# Swaps in a nanobody against a Carnobacterium helix-turn-helix protein

The target is a helix-turn-helix domain-containing protein from Carnobacterium, possibly just one domain of it. The site spans helices and loops, mixing aromatic and basic side chains. The binder is a 118-residue nanobody, numbered sequentially rather than by an antibody scheme.

Target sequence: MQQVAEWKTVKEVAAHFKVSTKTIYRWTNDRNNPLPNDRKDSIIRIDLIEADNWFKNKSLAGGKVNK

Starting nanobody: QVKLEESGGGLVQAGGSLRLSCAASGSLSDLMLVGWFRQAPGKEREFVADIMINIGKIYYADSVKGRFTIYRDNYKNTVYLQMNSLKPEDTAVYYCNAMEIDTLERYWGQGTQVTVSS

Backbone model:
């Protein structure tokens, strides 16, 4: 079974993570590990499921602790 | 850029308690997460706990669940680690770690020694 994408705007994602839209833009532009996004004609859309996974992976418990 | 100052370490008997503090040089709202790691002599640094500041999500290592509690005080820009039911195997240098929310850069404290005698 395939998960359905939850496409969101920058404003919606900022509200979800309780950060500013400026912060979301910086995350989408991060040089090393950018927040996954789709850009078309200056419009940014973000799959919230991918964003939640990206966010959780910043915790070192969440999948980067020694296995 | 971000400075982290740990305190609260010391010598304690097995079964005792300590509370570690990690004071940030700026607002906690500038941090994505704050956490604690520890390193015993001759061992690799291991994760203990962290808290994702903005959403309040907390993670613990299995070895400390039920004994340690991480929490924050936004007014003091400080994250605490309450360590209860301490065991000799908890002996280590405890390090505070933080990630700055905008740059995603990590910062480490200097460490504070915790020694648990049997």
């Amino acid at each position: 079974m395939q998960q359905v994408a939850e496409w969101k705007t920058v404003k919606e994602v900022a509200a979800h993570f309780k950060v500013s839209t400026k912060t979301i833009y910086r995350w989408t532009n991060d040089r090393n590990n950018p927040l996954p996004n789709d850009r078309k004609d200056s419009i940014i859309r973000i799959d919230l499921i991918e964003a939640d996974n990206w966010f959780k992976n910043k915790s070192l418990a969440g999948g980067k602790v020694n296995k | 850029q971000v400075k982290l100052e740990e305190s609260g370490g010391g010598l304690v008997q097995a079964g005792g308690s300590l509370r570690l503090s990690c004071a940030a040089s700026g607002s906690l709202s500038d941090l994505m997460l704050v956490g604690w790691f520890r390193q015993a002599p001759g061992k690799e640094r291991e994760f203990v706990a962290d808290i994702m500041i903005n959403i309040g999500k907390i993670y613990y290592a299995d070895s400390v669940k039920g004994r340690f509690t991480i929490y924050r005080d936004n007014y003091k820009n400080t994250v605490y680690l309450q360590m209860n039911s301490l065991k000799p195997e908890d002996t280590a240098v405890y390090y505070c770690n933080a990630m700055e929310i905008d740059t995603l850069e990590r910062y480490w404290g200097q460490g504070t020694q915790v020694t648990v005698s049997s």

All structures, and all verdicts on whether binding rises, falls or holds, come from computation rather than measurement. Each mutant is compared with the parent sequence, meaning the best design so far. Swapped residues belong to the binder, and the residues they contact belong to the target.

## D50H/I101L

Asp50 in CDR2 hydrogen-bonds to the target's Ser59. Ile101 in CDR3 rests on Val19 and makes a backbone hydrogen bond to Trp27. The pair is predicted to be deleterious. His50 and Leu101 keep their packing but lose those bonds, a plausible cost, although the binder's Asp102 picks up a backbone bond to Trp27.

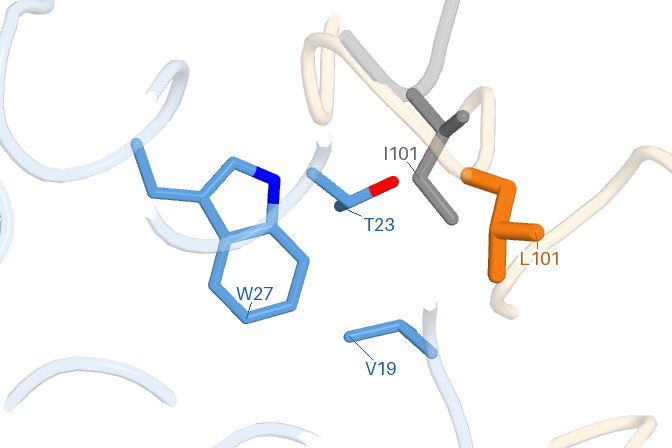
I101L near target Val19, Thr23 and Trp27, with the old side chain gray, the new one orange and target residues blue. Here and below, any dashes link polar atoms that lie close in one sampled model; a bond that most other predictions lack is treated as absent in the text.

## L104M/R106V

In CDR3, Leu104 lies against the target's Trp27, Asp30 and Trp54, while Arg106 hydrogen-bonds to the Lys58 backbone. Computed binding goes down sharply, and no reliable pose emerges. Valine cannot supply arginine's side-chain bond, and flexible methionine may fill the tryptophan patch less snugly.

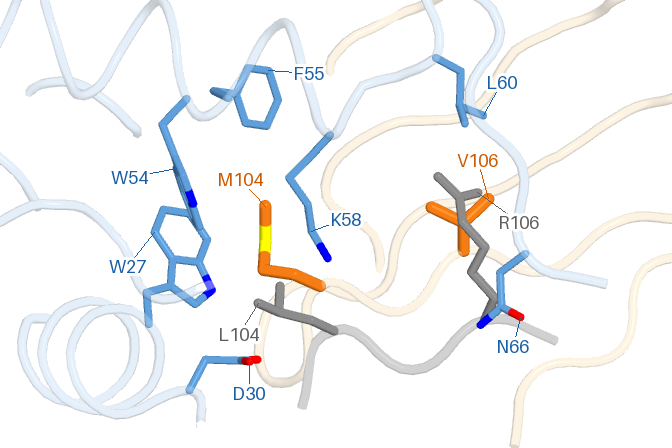
L104M/R106V with target Trp27, Asp30, Trp54 and Lys58.

## N54D/L104D

Asn54 in CDR2 touches the target's Lys18 and bonds to its backbone; Leu104 covers the tryptophan patch. By the model, this mutant is far less likely to bind, and its position is uncertain. A carboxylate among aromatic rings and beside the target's Asp30 is probably costly, though N54D may contribute.

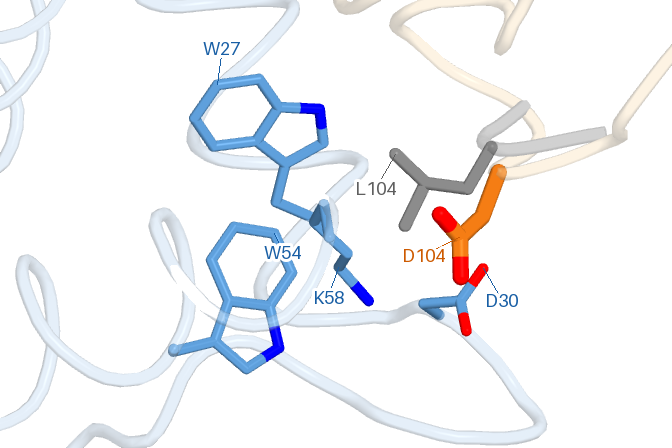
L104D laid onto the earlier pose, beside target Trp27, Asp30 and Trp54.

## M52A/D102Y

Met52 in CDR2 contacts the target's Phe55 and Ser59. Asp102 in CDR3 hydrogen-bonds to Thr23 and, through its backbone, to Arg26. The combination is predicted to be beneficial and becomes the parent sequence.

Ala52 still touches Phe55, while Tyr102 lies across Lys22, Thr23 and Arg26. The binder's Thr103 now makes a backbone bond to Arg26, its Asp50 bonds to the Leu60 backbone, and its Phe37 reaches Val65. The ring may suit the long stems of lysine and arginine, and alanine may let CDR2 settle more easily.

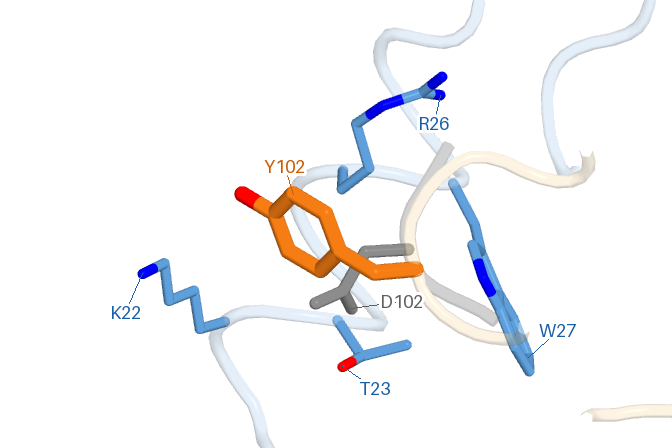
D102Y with target Lys22, Thr23 and Arg26.

## M32L/Y59L

Met32 in CDR1 now touches the target's Trp27, Trp54, Phe55 and Lys58, and Tyr59 in CDR2 rests on Ser59. The swaps are predicted to be strongly deleterious, leaving no dependable pose. Both replacements are hydrophobic, so shape may be the issue, but no contacts are available to show which swap matters.

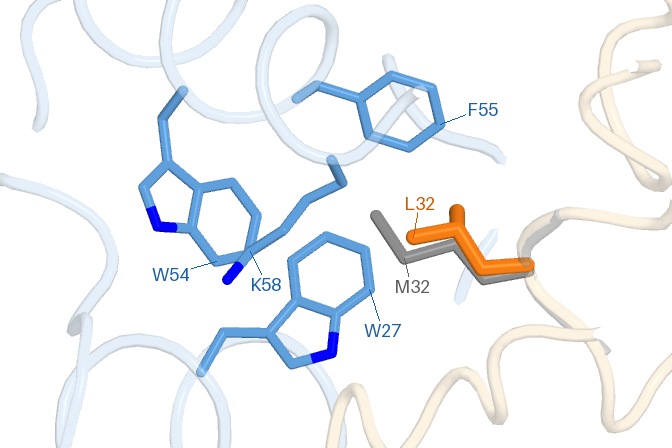
M32L laid onto the earlier pose, near target Trp27, Trp54 and Phe55.

## Y59M/M99L

Tyr59 sits on the target's Ser59, and Met99 in CDR3 on Lys58. The change is predicted to be neutral, so the parent sequence stays. Met59 shifts to Ala61, Leu99 keeps Lys58, and the binder's Asp50 loses its bond to Leu60. Both positions seem to allow some variation in nonpolar packing.

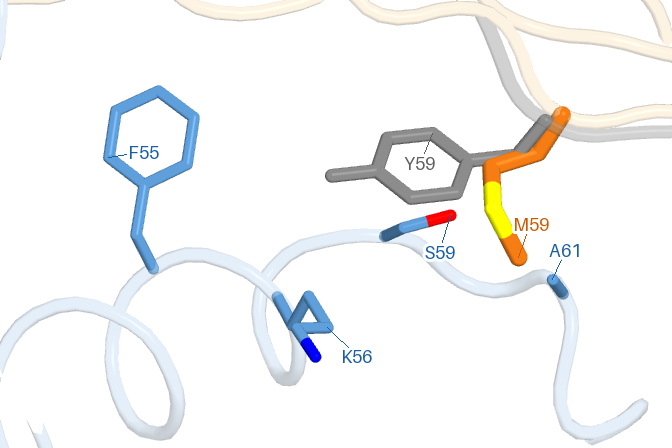
Y59M with target Ser59 and Ala61.

## D50T/L104I

Asp50 hydrogen-bonds to the target's Ser59 and the Leu60 backbone; Leu104 contacts Trp27, Asp30 and Trp54. Computed binding goes up, and both swaps are carried forward.

Thr50 bonds to the Ser59 backbone, and Ile104 keeps leucine's partners. The binder's Leu33 gains Phe55, and its Phe37 and Trp108 meet Gly62, while contacts with target Val19, Ala61 and Val65 lapse. Threonine may help by offering a hydrogen bond without burying a charge, though its effect is not isolated.

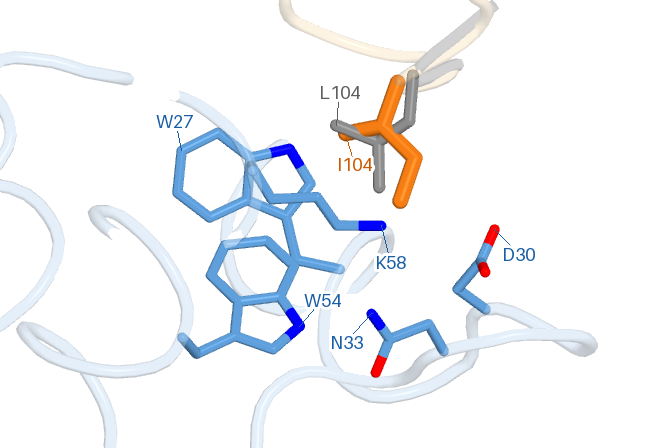
L104I with target Trp27, Asp30 and Trp54.

## L33Q/Y102Q/R106H

Leu33 in CDR1 touches the target's Phe55, Lys58 and Ser59. Tyr102 covers Lys22, Thr23 and Arg26, and Arg106 bonds to the Lys58 backbone. The model makes this mutant much less likely to bind and cannot place it with confidence. The glutamines probably sacrifice nonpolar packing, and histidine has less reach than arginine.

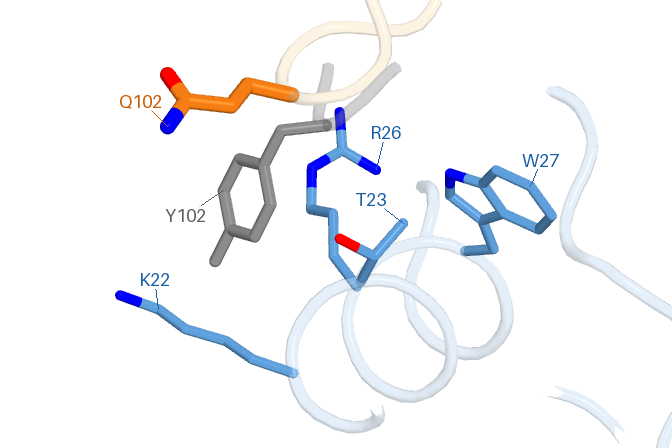
Y102Q laid onto the earlier pose, near target Lys22, Thr23 and Arg26.

## M32L/I104L/R106K

Met32 contacts the target's Trp27, Phe55 and Lys58, Ile104 occupies the tryptophan patch, and Arg106 bonds to the Lys58 backbone. Together the swaps are predicted to be beneficial, giving a new parent sequence.

Leu32 keeps Trp27 and Phe55, Leu104 keeps the same patch, and Lys106 bonds to the Ala61 backbone instead. The binder's Ile101 regains Val19. These conservative swaps may simply refine the fit. Since M32L appears here too, the earlier drop with M32L/Y59L likely reflects Y59L or the different background.

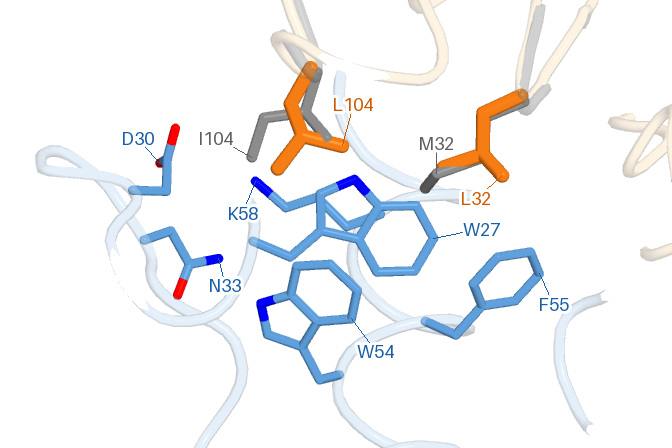
I104L/M32L with target Trp27, Trp54 and Phe55.

## T50D/N54L/Y102D

Thr50 and Asn54 hydrogen-bond to the backbone of the target's Ser59 and Lys18, respectively, and Tyr102 lies over Lys22, Thr23 and Arg26. Computed binding falls steeply, with no credible pose. Leucine cannot make asparagine's side-chain bond, and the aspartates undo parts of two earlier gains, so the costs may add up.

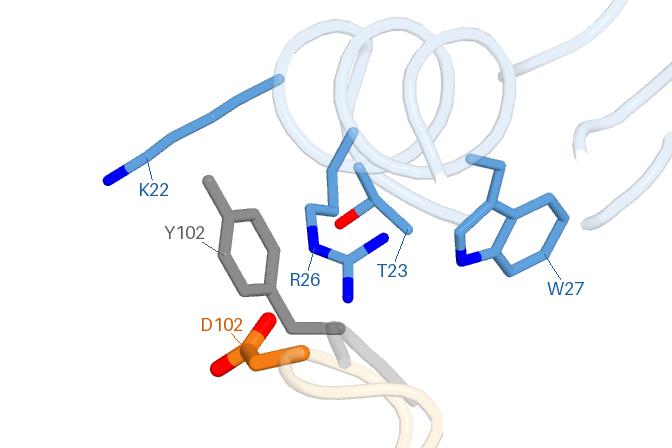
Y102D laid onto the earlier pose, near target Lys22, Thr23 and Arg26.

## N54I/T103S/L104D

Asn54 bonds to the target's Lys18 backbone, the backbone of Thr103 bonds to Arg26, and Leu104 sits on the tryptophans. This set is predicted to be highly deleterious, and the complex is poorly defined. Serine could keep a backbone bond, so suspicion falls on the lost amide at 54 and the charge at 104.

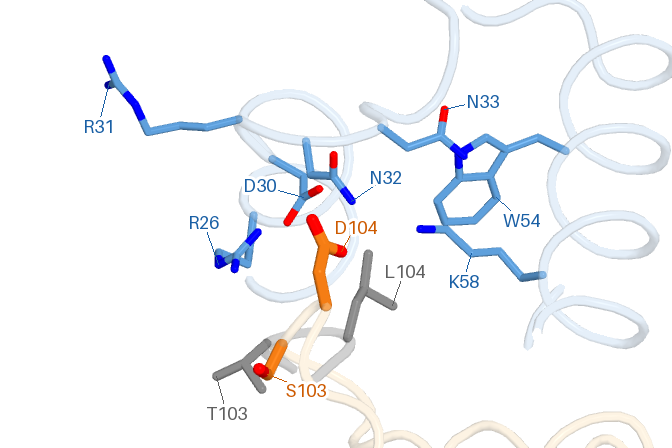
L104D/T103S laid onto the earlier pose, near target Arg26, Asp30 and Trp54.

## L32D/I55A/L104M

Leu32 touches the target's Trp27 and Phe55. Ile55 in CDR2 contacts Phe17, Lys18 and Phe55, and Leu104 meets Trp27, Asp30 and Trp54. Binding is far less likely by the model, which settles on no clear pose. Adding a charge and trimming a side chain on this aromatic face probably weakens hydrophobic packing.

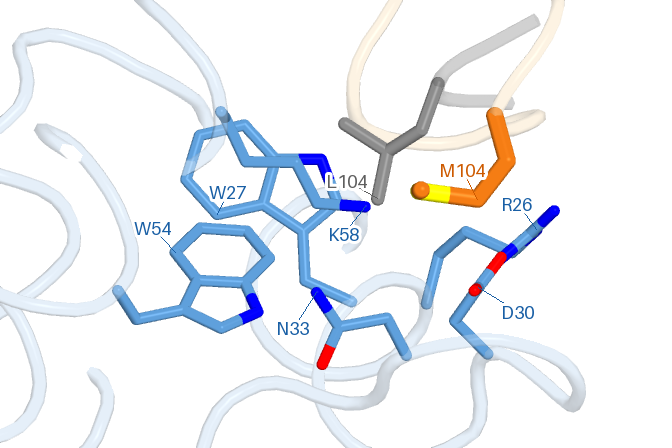
L104M laid onto the earlier pose, near target Trp27, Asp30 and Trp54.

## L32M/Y102D

Leu32 rests on the target's Trp27 and Phe55, and Tyr102 on Lys22, Thr23 and Arg26. Restoring both starting residues is predicted to be deleterious. Met32 additionally reaches Trp54 and Lys58. Asp102 bonds to Thr23 and touches Arg26 but leaves Lys22, and the binder's Thr103 loses its bond to Arg26. Broad ring packing may be worth more here than an acid near basic residues.

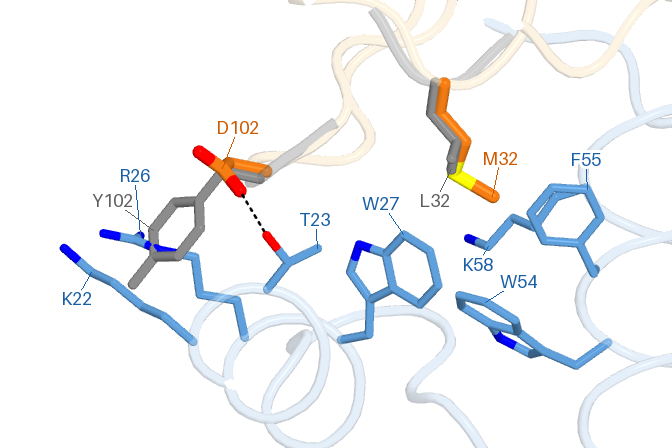
Y102D/L32M with target Lys22, Thr23, Arg26, Trp27 and Phe55.

## L32T/A52I/L104G

Leu32 and Ala52 both touch the target's Phe55, and Leu32 and Leu104 both touch Trp27. Computed binding drops a long way, and no trustworthy pose remains. Glycine likely leaves the tryptophan patch bare, threonine offers less nonpolar surface, and isoleucine may crowd position 52.

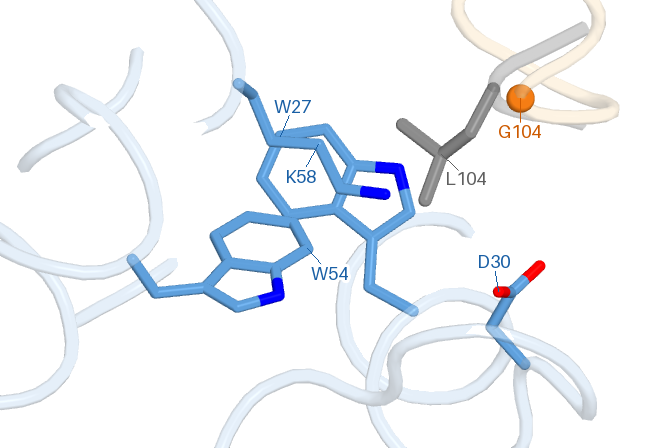
L104G laid onto the earlier pose, near target Trp27, Asp30 and Trp54.

## L33N/Y102F/T103R

Leu33 contacts the target's Phe55, Lys58 and Ser59, Tyr102 covers Lys22, Thr23 and Arg26, and Thr103 makes its backbone bond to Arg26. The mutant is less likely to bind, by the model. Phe102 retains tyrosine's partners, but Asn33 only grazes Lys58 and Ser59. Arg103 keeps the bond while bringing positive charge close to Arg26. Lost packing and repulsion are both plausible causes.

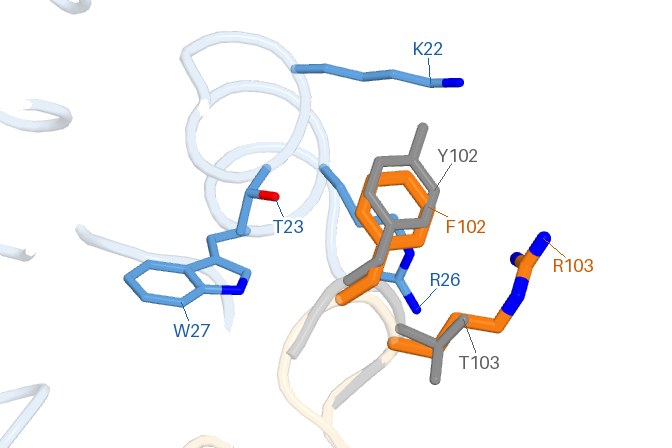
Y102F/T103R with target Lys22, Thr23 and Arg26.

## L33Y/A52G

Leu33 and Ala52 share the target's Phe55, with Leu33 also reaching Lys58 and Ser59. The pair is predicted to be severely deleterious. The binder adopts a different pose, in which Tyr33 meets Trp7 and Gly52 has no stable partner. Tyrosine may be too bulky for the original fit, while glycine removes a small contact.

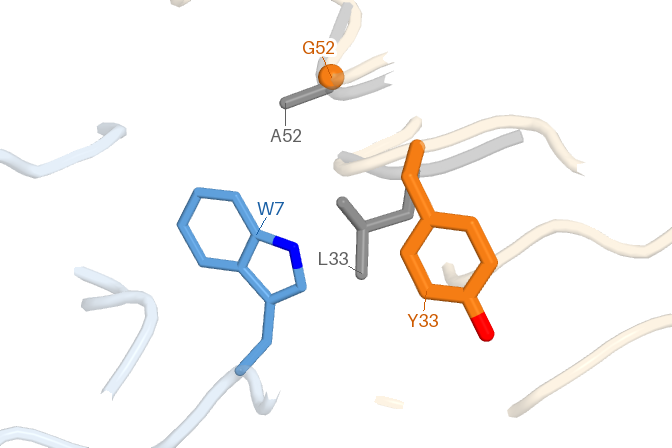
L33Y/A52G near target Trp7, with the old binder laid onto the new pose.

## L33A/A52M

The parent sequence again presents Leu33 and Ala52 to the target's Phe55. Computed binding goes down greatly. Ala33 only brushes Phe55 and Ser59, while Met52 reaches Phe17 and Phe55. The binder's Thr50 and Tyr59 both lose Ser59, although its Lys106 gains a bond to the Lys58 backbone. Bulk at 52 apparently cannot replace bulk at 33, and may displace CDR2.

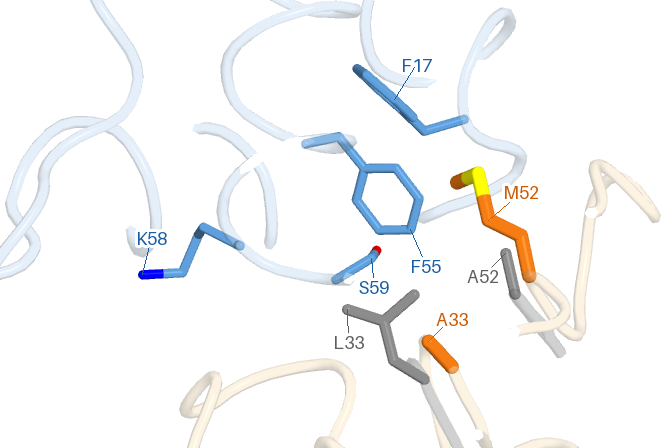
L33A/A52M with target Phe17, Phe55, Lys58 and Ser59.

## L33G/T50D/Y102D

Leu33 and Thr50 both contact the target's Ser59, Leu33 also touches Phe55 and Lys58, and Tyr102 spans Lys22, Thr23 and Arg26. The model rates binding as much less likely and offers no firm pose. Removing both the leucine side chain and the ring probably strips packing from both helices.

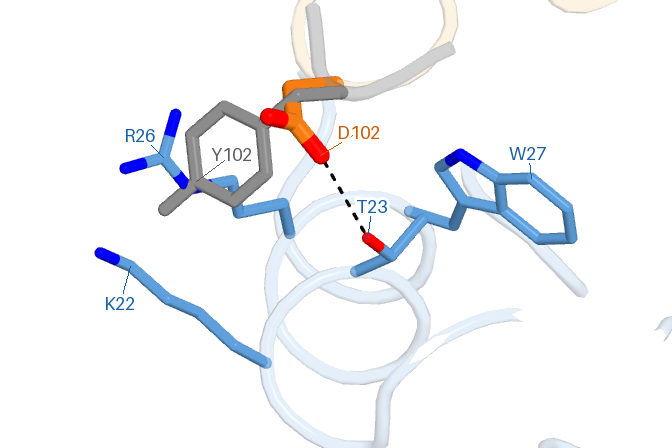
Y102D with target Lys22, Thr23 and Arg26.

## L32F/Y102D/L104F

Leu32 and Leu104 flank the target's Trp27, and Tyr102 lies on Lys22, Thr23 and Arg26. These swaps are predicted to be strongly deleterious. Phe32 keeps only Phe55, Phe104 adds Lys58, and Asp102 trades packing for hydrogen bonds to Thr23 and Arg26. The binder's Thr50 and Thr103 lose their hydrogen bonds, and its Phe37 leaves Leu60. The larger rings may push the surfaces apart, compounding the loss of tyrosine.

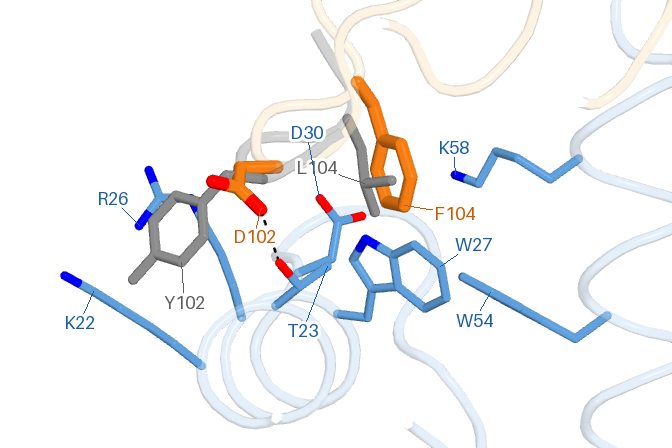
L104F/Y102D with target Thr23, Arg26, Trp27, Trp54 and Lys58.

## What the predictions favor

The best design carries M32L/D50T/M52A/D102Y/R106K. It is predicted to bind far better than the start, with a confidently modelled interface.

Final nanobody: QVKLEESGGGLVQAGGSLRLSCAASGSLSDLLLVGWFRQAPGKEREFVATIAINIGKIYYADSVKGRFTIYRDNYKNTVYLQMNSLKPEDTAVYYCNAMEIYTLEKYWGQGTQVTVSS

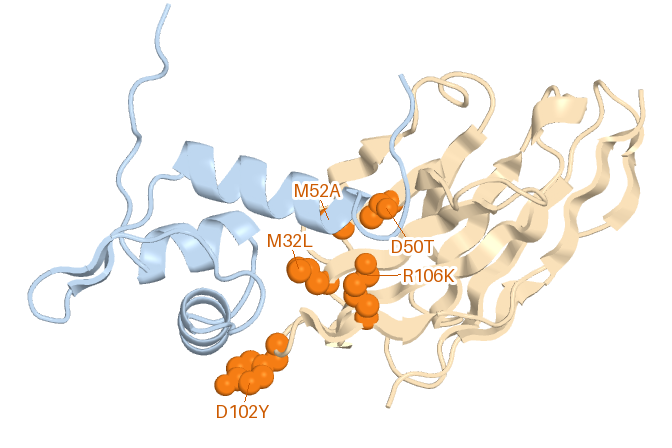
The final complex, with the target pale blue, the binder pale orange and the changed side chains as orange spheres.

Every mutant combines swaps, so preferences at single positions remain inferences. The predictions favor medium-sized aliphatic side chains on the target's aromatic face of Phe17, Trp27, Trp54 and Phe55. In the binder, that means leucine at 32 and 33, isoleucine at 55, and leucine or isoleucine at 104, with a small alanine at 52. They also favor tyrosine at 102, lying across the target's Lys22, Thr23 and Arg26.

The favored polar residues bond to the target's backbone: binder Thr50 to Ser59, Asn54 to Lys18, and Lys106 to Ala61. Binder Ile101 and Thr103 use their own backbones to hold Trp27 and Arg26. The nanobody framework, including Phe37, Arg45, Glu46 and Phe47, cradles the target's tail from Leu60 onward, although no swap tests it.

The models argue against acids at binder positions 32 and 104, giving up the ring at 102, and placing positive charge at 103 beside the target's Arg26. They also discourage replacing the binder's Leu33 or Asn54, and either overfilling or hollowing out the packing against the aromatic face.